Interviewer: The target is an aspartic protease from Ralstonia, possibly just one domain of it.

Target sequence: MKITKITGKKSFLFAVATAGMLIAGYASAQQSVELTGKNLTANCVRFYVNGNQDVKPGDTRLLGTVKSKQTFMGSIFKSRTCGGAAIQNFWYTTNTAAKQTWNPPYAAKN

Starting minibinder: DEEFRQAMLNFMVKQNGMDEKDARALLKDFTLEKKTRKPGGVIFELKQSNPVDPKEERLTLFYNLKTKTMRRV

This is the structural model for those sequences.
Amino acid sequence: MKITKITGKKSFLFAVATAGMLIAGYASAQQSVELTGKNLTANCVRFYVNGNQDVKPGDTRLLGTVKSKQTFMGSIFKSRTCGGAAIQNFWYTTNTAAKQTWNPPYAAKN
Amino acid sequence: DEEFRQAMLNFMVKQNGMDEKDARALLKDFTLEKKTRKPGGVIFELKQSNPVDPKEERLTLFYNLKTKTMRRV
């Protein structure tokens, strides 16, 4: 039973594992995730995610699909309609969760 | 600083989807305070002109020169 064909088996497995690791490694660097914007403020919020997406006070909006580990901007406006001047910019970096919600970190007032 | 401007415009237009006119207007809210070159990227330390919350006055961004992407650090 000692003659079981094992000589090349270990080397063979390493070659296969290496090829598989290269494919898997590239796939896990960034992935597509779903981002929702939730405006808990009393002001209009503009999320710059796949374009300008304005969200009125108290509303929630699916912003779309983006990559994980990417940074995005948004702006808070004085008005309830995103007219006029923005009063603050805010930032979010996506994580690897398949679905995630961005709440502006400032002025959680309804 | 032209490198900072181009990196920010690329971030706003390509990564956020702003049109270029809006991106150029918003860019005026940011002032570069320090640029540090690292292997593979550039660190930008900048100041925002919209200080409703003082804790949001300064930002540190990393610009990946290989992928041409910006991330807050």

Designer: Every structure and binding effect here is computed rather than measured.

Interviewer: How would you categorise F11R: affinity-enhancing, reducing or neutral?

Designer: Strongly affinity-reducing, by prediction. Phe11, in the binder's first helix, rests against the target's Thr71, Met73 and Trp91. With arginine, no reliable binding arrangement emerges, probably because a charge suits this largely nonpolar patch poorly.

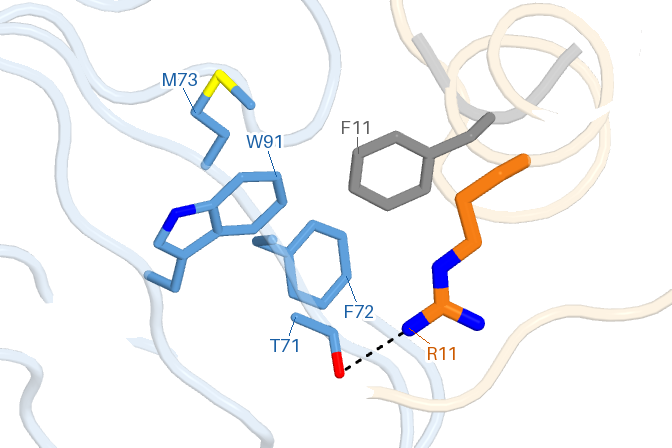
F11R near target Thr71, Phe72, Met73 and Trp91, with the old side chain gray, the new one orange and target residues blue. Only one of the repeated predictions is pictured each time, with dashes for its possible hydrogen bonds; some don't hold up in repeat predictions, and the text doesn't count them.

Interviewer: Does M12E improve binding, or is it a liability?

Designer: It's a major predicted liability. The neighbouring binder residue, Met12, touches the target's Met73, and the glutamate variant cannot be placed with confidence. A carboxylate is likely costly to shield from water beside a methionine.

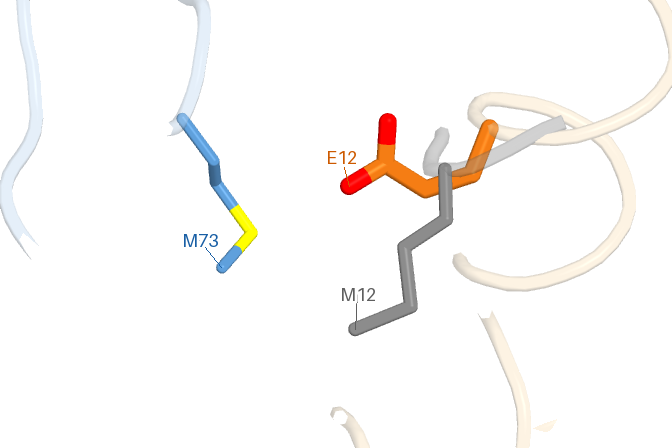
M12E near target Met73, with the variant overlaid on the earlier pose.

Interviewer: For Q48Y, in the binder's second strand, what is the direction of any change?

Designer: Downward: predicted binding deteriorates. Gln48 only grazes the target's Asn89 and Trp91. Tyrosine settles against Trp91, but binder Met12 and Phe30 lose target Met73, and binder Asp29 loses its hydrogen bond to target Asn89. The ring's gain seems to cost more elsewhere.

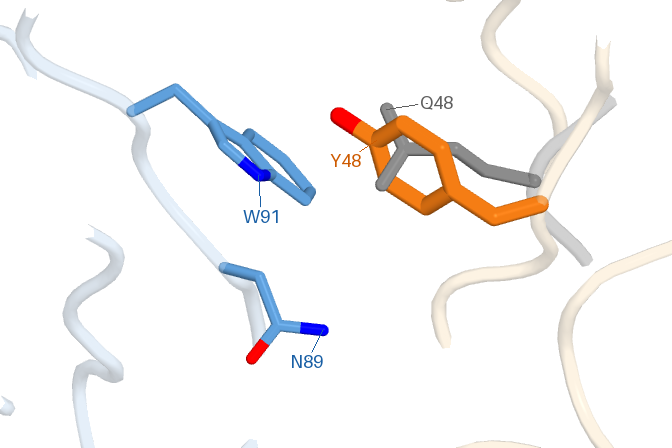
Q48Y near target Asn89 and Trp91, with the old binder overlaid on the new pose.

Interviewer: Which way does affinity move with M18P?

Designer: Sharply downward, in the prediction. Met18, in the loop after the binder's first helix, leans on the target's Tyr48. Proline leaves the complex uncertain. It has less reach and restricts the backbone, and either could matter.

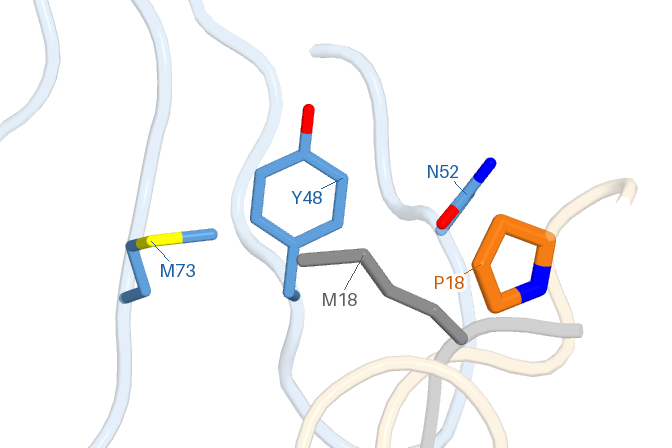
M18P near target Tyr48, Asn52 and Met73.

Interviewer: How would you class M18F, at the same position?

Designer: Strongly affinity-reducing, as modelled, again without a dependable pose. Phenylalanine is hydrophobic, so that property alone is insufficient beside target Tyr48. Both replacements are more rigid than methionine, suggesting that its flexibility helps it fit.

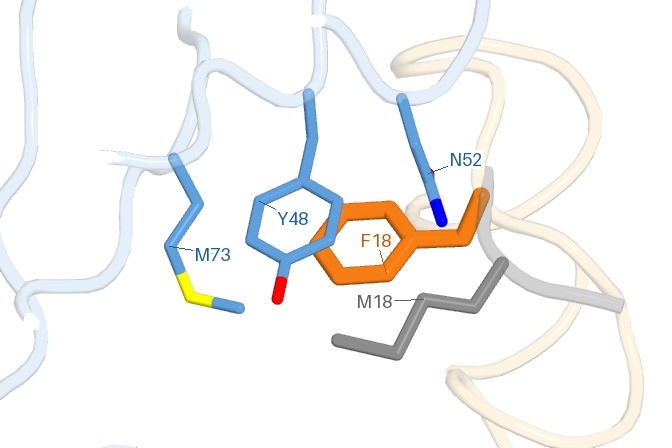
M18F near target Tyr48, Asn52 and Met73.

Interviewer: Is N16V+N50T a help or a liability?

Designer: A severe predicted liability, with no trustworthy complex. Asn16, in the binder's first helix, contacts target Tyr48 and Phe72 and hydrogen-bonds to the backbone at Gly51 and Met73. The binder's loop residue Asn50 merely brushes target Ile87, Gln88 and Asn89. Valine's side chain cannot hydrogen-bond, which may matter, but the swaps' effects can't be separated.

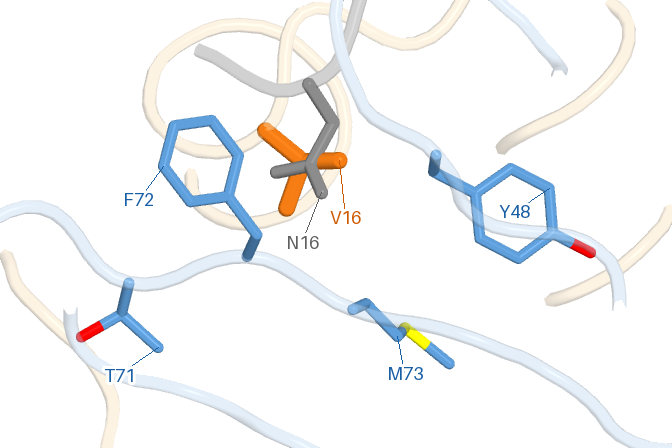
The N16V swap near target Tyr48, Thr71, Phe72 and Met73.

Interviewer: And the direction of any change for D53N+E56G?

Designer: Upward: predicted binding improves, making this the best design so far. Both binder loop residues skim target Gln88 beforehand, and neither replacement holds a steady contact. Elsewhere, binder Gln48 now meets target Asn89 and hydrogen-bonds to Trp91, while binder Asn50 meets target Ile87. Binder Phe11 and Phe30 lose target Met73, and Asp29 loses its bond to target Asn89. Removing negative charge or loosening the loop may help it settle, though neither swap can be credited alone.

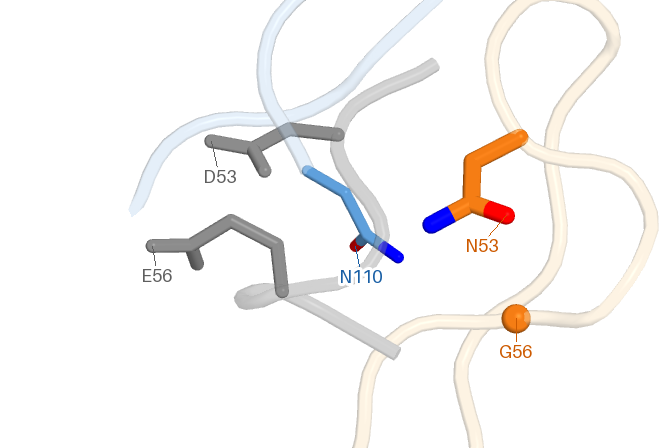
D53N+E56G with target Asn110, the old binder overlaid on the new pose.

Interviewer: Building on that, where does affinity go with N16W?

Designer: Upward, by prediction, so the swap joins the best design so far. Like asparagine, tryptophan contacts target Tyr48 and Phe72, but it also lies against Met73 and Trp91. The backbone bond with target Gly51 stays, one with Asn50 appears, and the bond to Met73's backbone gives way to one to Thr71's.

Binder Pro51 and Arg72 gain packing with target Ala86 and Thr71, respectively, while binder Met12, Gln15 and Asp22 lose contacts. The broad ring plausibly fills this aromatic site better while still donating a hydrogen bond.

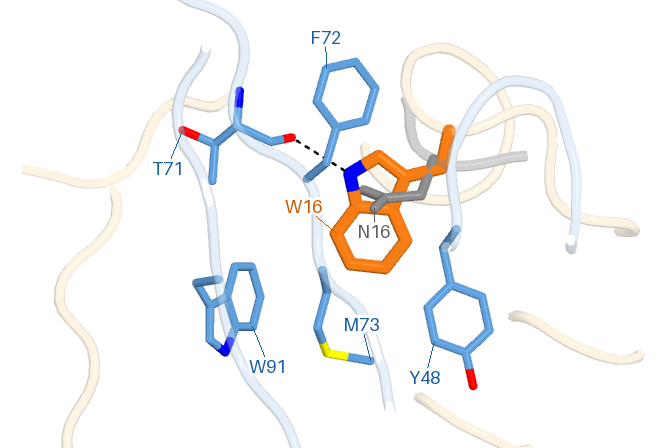
N16W near target Tyr48, Thr71, Phe72, Met73 and Trp91.

Interviewer: What category does R72K fall into?

Designer: Roughly affinity-neutral, as computed, and it isn't kept. In the binder's fourth strand, both residues hydrogen-bond through their backbone to target Thr71, which may explain the tolerance. Side-chain packing moves from Thr71 to Trp91, and binder Asn50 and Pro51 lose some contacts.

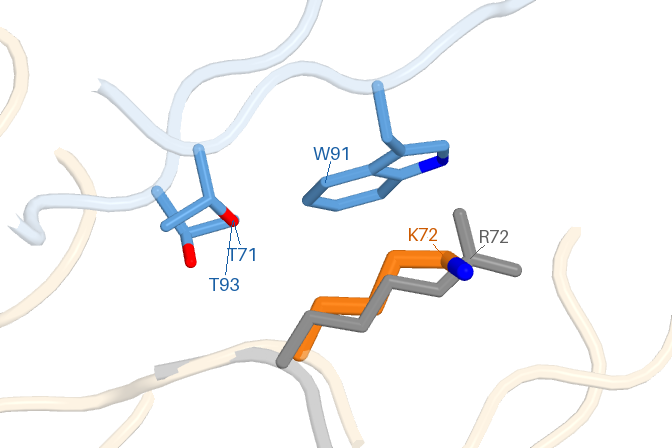
R72K near target Thr71, Trp91 and Thr93.

Interviewer: Does F30L+V52I improve binding or hinder it?

Designer: It's predicted to hinder it badly. Phe30, in the binder's first strand, sits against target Trp91, whereas leucine makes no lasting contact. In the binder's loop, Ile52 still touches target Ile87 but lacks valine's backbone bond to it, and binder Pro51 loses target Ala86. Either swap could be responsible.

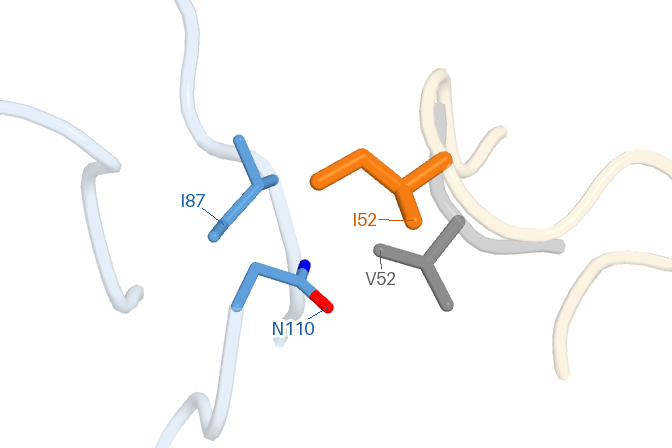
The V52I swap with target Ile87 and Asn110.

Interviewer: For F30Y alone, which direction is the change?

Designer: Steeply downward for predicted binding. Tyrosine keeps the contact with target Trp91, and binder Arg72 gains one there, but binder Asn50 and Pro51 lose their packing along target Ala86 to Gln88. The added hydroxyl may fit poorly, although the contacts don't fully explain so large a drop.

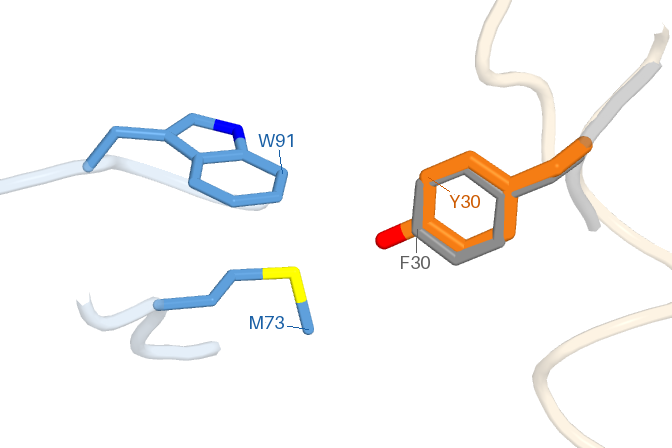
F30Y near target Met73 and Trp91.

Interviewer: Which way does Q15L move the affinity?

Designer: Downward, in the model. Gln15, in the binder's first helix, lies at the fringe of target Gln70 and Phe72. Leucine presses against Gln70, and the binder shifts, its Met70 gaining a backbone bond to that glutamine. Meanwhile, binder Asn50 loses target Gln88, and Val52 loses its backbone bond with target Ile87. Tightening one edge apparently loosens another.

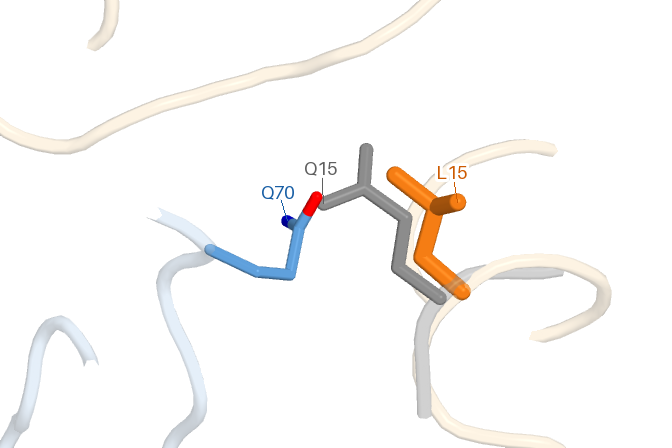
Q15L near target Gln70, with the old binder overlaid on the new pose.

Interviewer: How would you categorise Q15W+L26A?

Designer: As strongly affinity-reducing in the prediction, which yields no convincing pose. Tryptophan adds bulk at binder position 15, near target Gln70, while alanine trims Leu26, which meets target Met73 from the binder's second helix. Crowding, lost hydrophobic cover or both could be to blame.

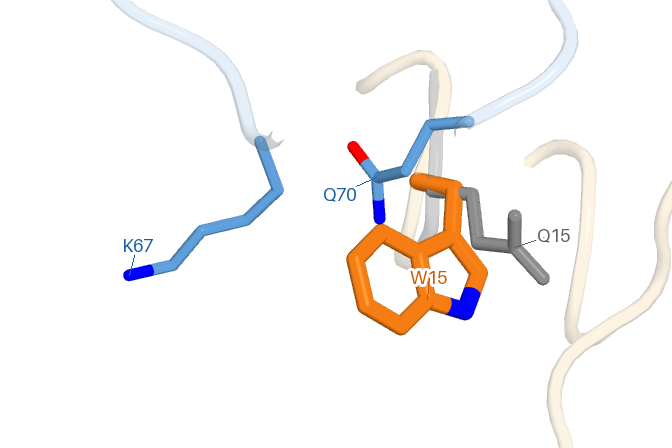
The Q15W swap near target Lys67 and Gln70, with the variant overlaid on the earlier pose.

Interviewer: Is L26Y+Q48H an improvement or a liability?

Designer: A large predicted liability. Binder Tyr26 keeps leucine's contact with target Met73 and adds packing and a hydrogen bond with Tyr48. Binder His48 keeps glutamine's contact with target Asn89 and bonds to it instead of Trp91. But the pose shifts, and binder Asn50 and Pro51 lose their packing along target Ala86 to Gln88. That may outweigh the gains, though neither swap is isolated.

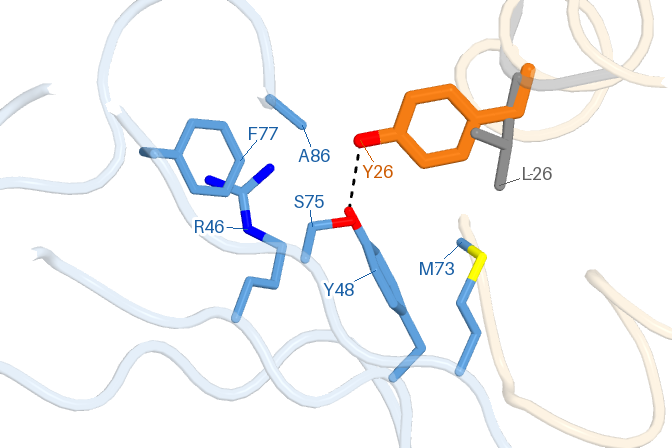
The L26Y swap near target Arg46, Tyr48, Met73, Ser75, Phe77 and Ala86, with the old binder overlaid on the new pose.

Interviewer: What direction does binding take with P51R?

Designer: Upward: predicted binding improves, and this becomes the best design so far. The binder's loop proline touches target Ala86 and Ile87, whereas arginine reaches Ala85 and hydrogen-bonds to Ala86's backbone. Binder Val52 gains contact with Ala86 and a backbone bond with target Asn89. Binder Gln48 trades its packing with Asn89 and its bond to Trp91 for a bond to Asn89, and binder Asn50 loses target Gln88. Arginine's reach and a freer backbone probably let the loop fit this stretch better.

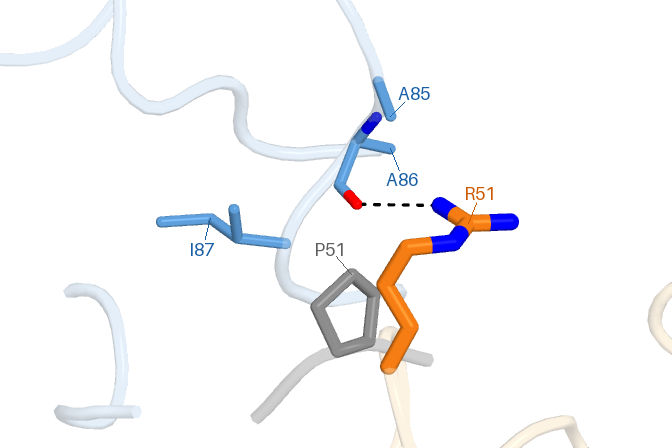
P51R near target Ala85, Ala86 and Ile87.

Interviewer: From there, where does W16R take the affinity?

Designer: Far downward, by prediction, with no reliable placement. Binder Trp16 nestles among target Tyr48, Phe72, Met73 and Trp91. Arginine is also large and donates hydrogen bonds, but this site seems to prefer a neutral residue, whether the original asparagine or the better-fitting tryptophan.

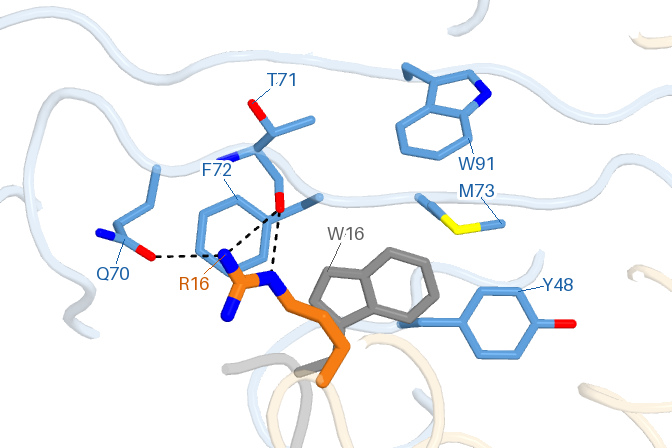
W16R near target Tyr48, Gln70, Thr71, Phe72, Met73 and Trp91.

Interviewer: And the category for F30I?

Designer: Strongly affinity-reducing, as predicted. Binder Phe30 now touches both target Met73 and Trp91, and isoleucine holds neither steadily. Binder Asp22 regains a hydrogen bond to target Asn52, but binder Arg51 and Val52 lose their contacts with target Ala85 and Ala86. Together with the tyrosine result, this suggests the site favors a flat ring without a polar tip.

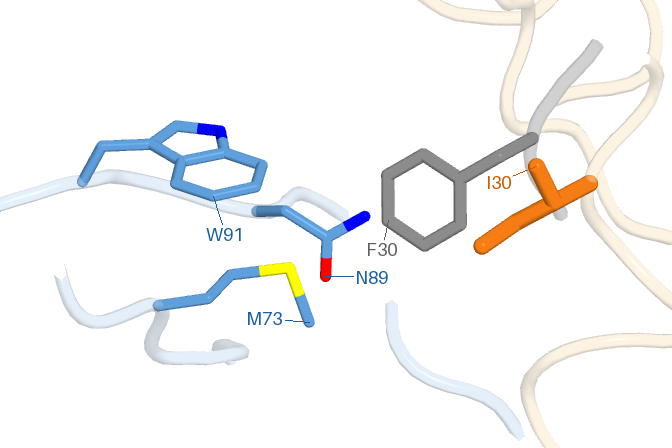
F30I near target Met73, Asn89 and Trp91.

Interviewer: Which design comes out best overall?

Designer: The one carrying N16W+P51R+D53N+E56G. It is predicted to bind far better than the start, with a confidently modelled interface.

Final sequence: DEEFRQAMLNFMVKQWGMDEKDARALLKDFTLEKKTRKPGGVIFELKQSNRVNPKGERLTLFYNLKTKTMRRV

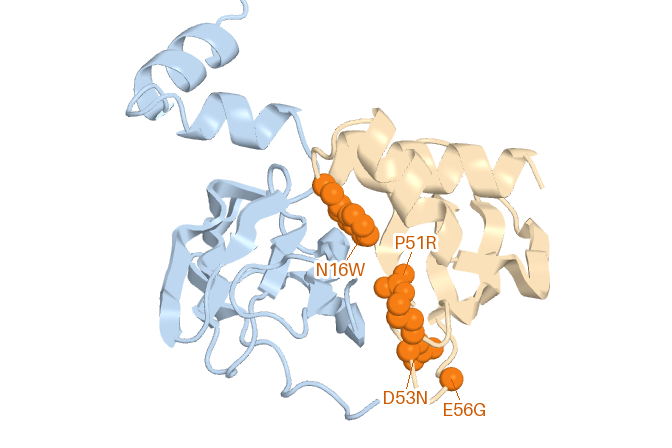
The final complex, with the target pale blue, the binder pale orange and side chains that differ from the start as orange spheres.

Interviewer: What does this target want from a binder?

Designer: The predictions favor hydrophobic cover over the target's Tyr48, Phe72, Met73 and Trp91. On the binder, that means tryptophan at 16, phenylalanine at 11 and 30, and flexible methionine at 18, supported by Leu26 and Leu59.

They also favor a hold on the target's Ala85 to Asn89 stretch, through binder Arg51, Val52 and Gln48, with the Asn53 and Gly56 pair nearby. Binder position 72 bonds to target Thr71 through its backbone and accepts arginine or lysine.

They disfavor the charges tried at binder positions 11, 12 and 16, proline or phenylalanine at 18, isoleucine or tyrosine at 30, leucine at 15 and tyrosine at 48. A new local contact is expected to help only if the rest of the interface stays well seated.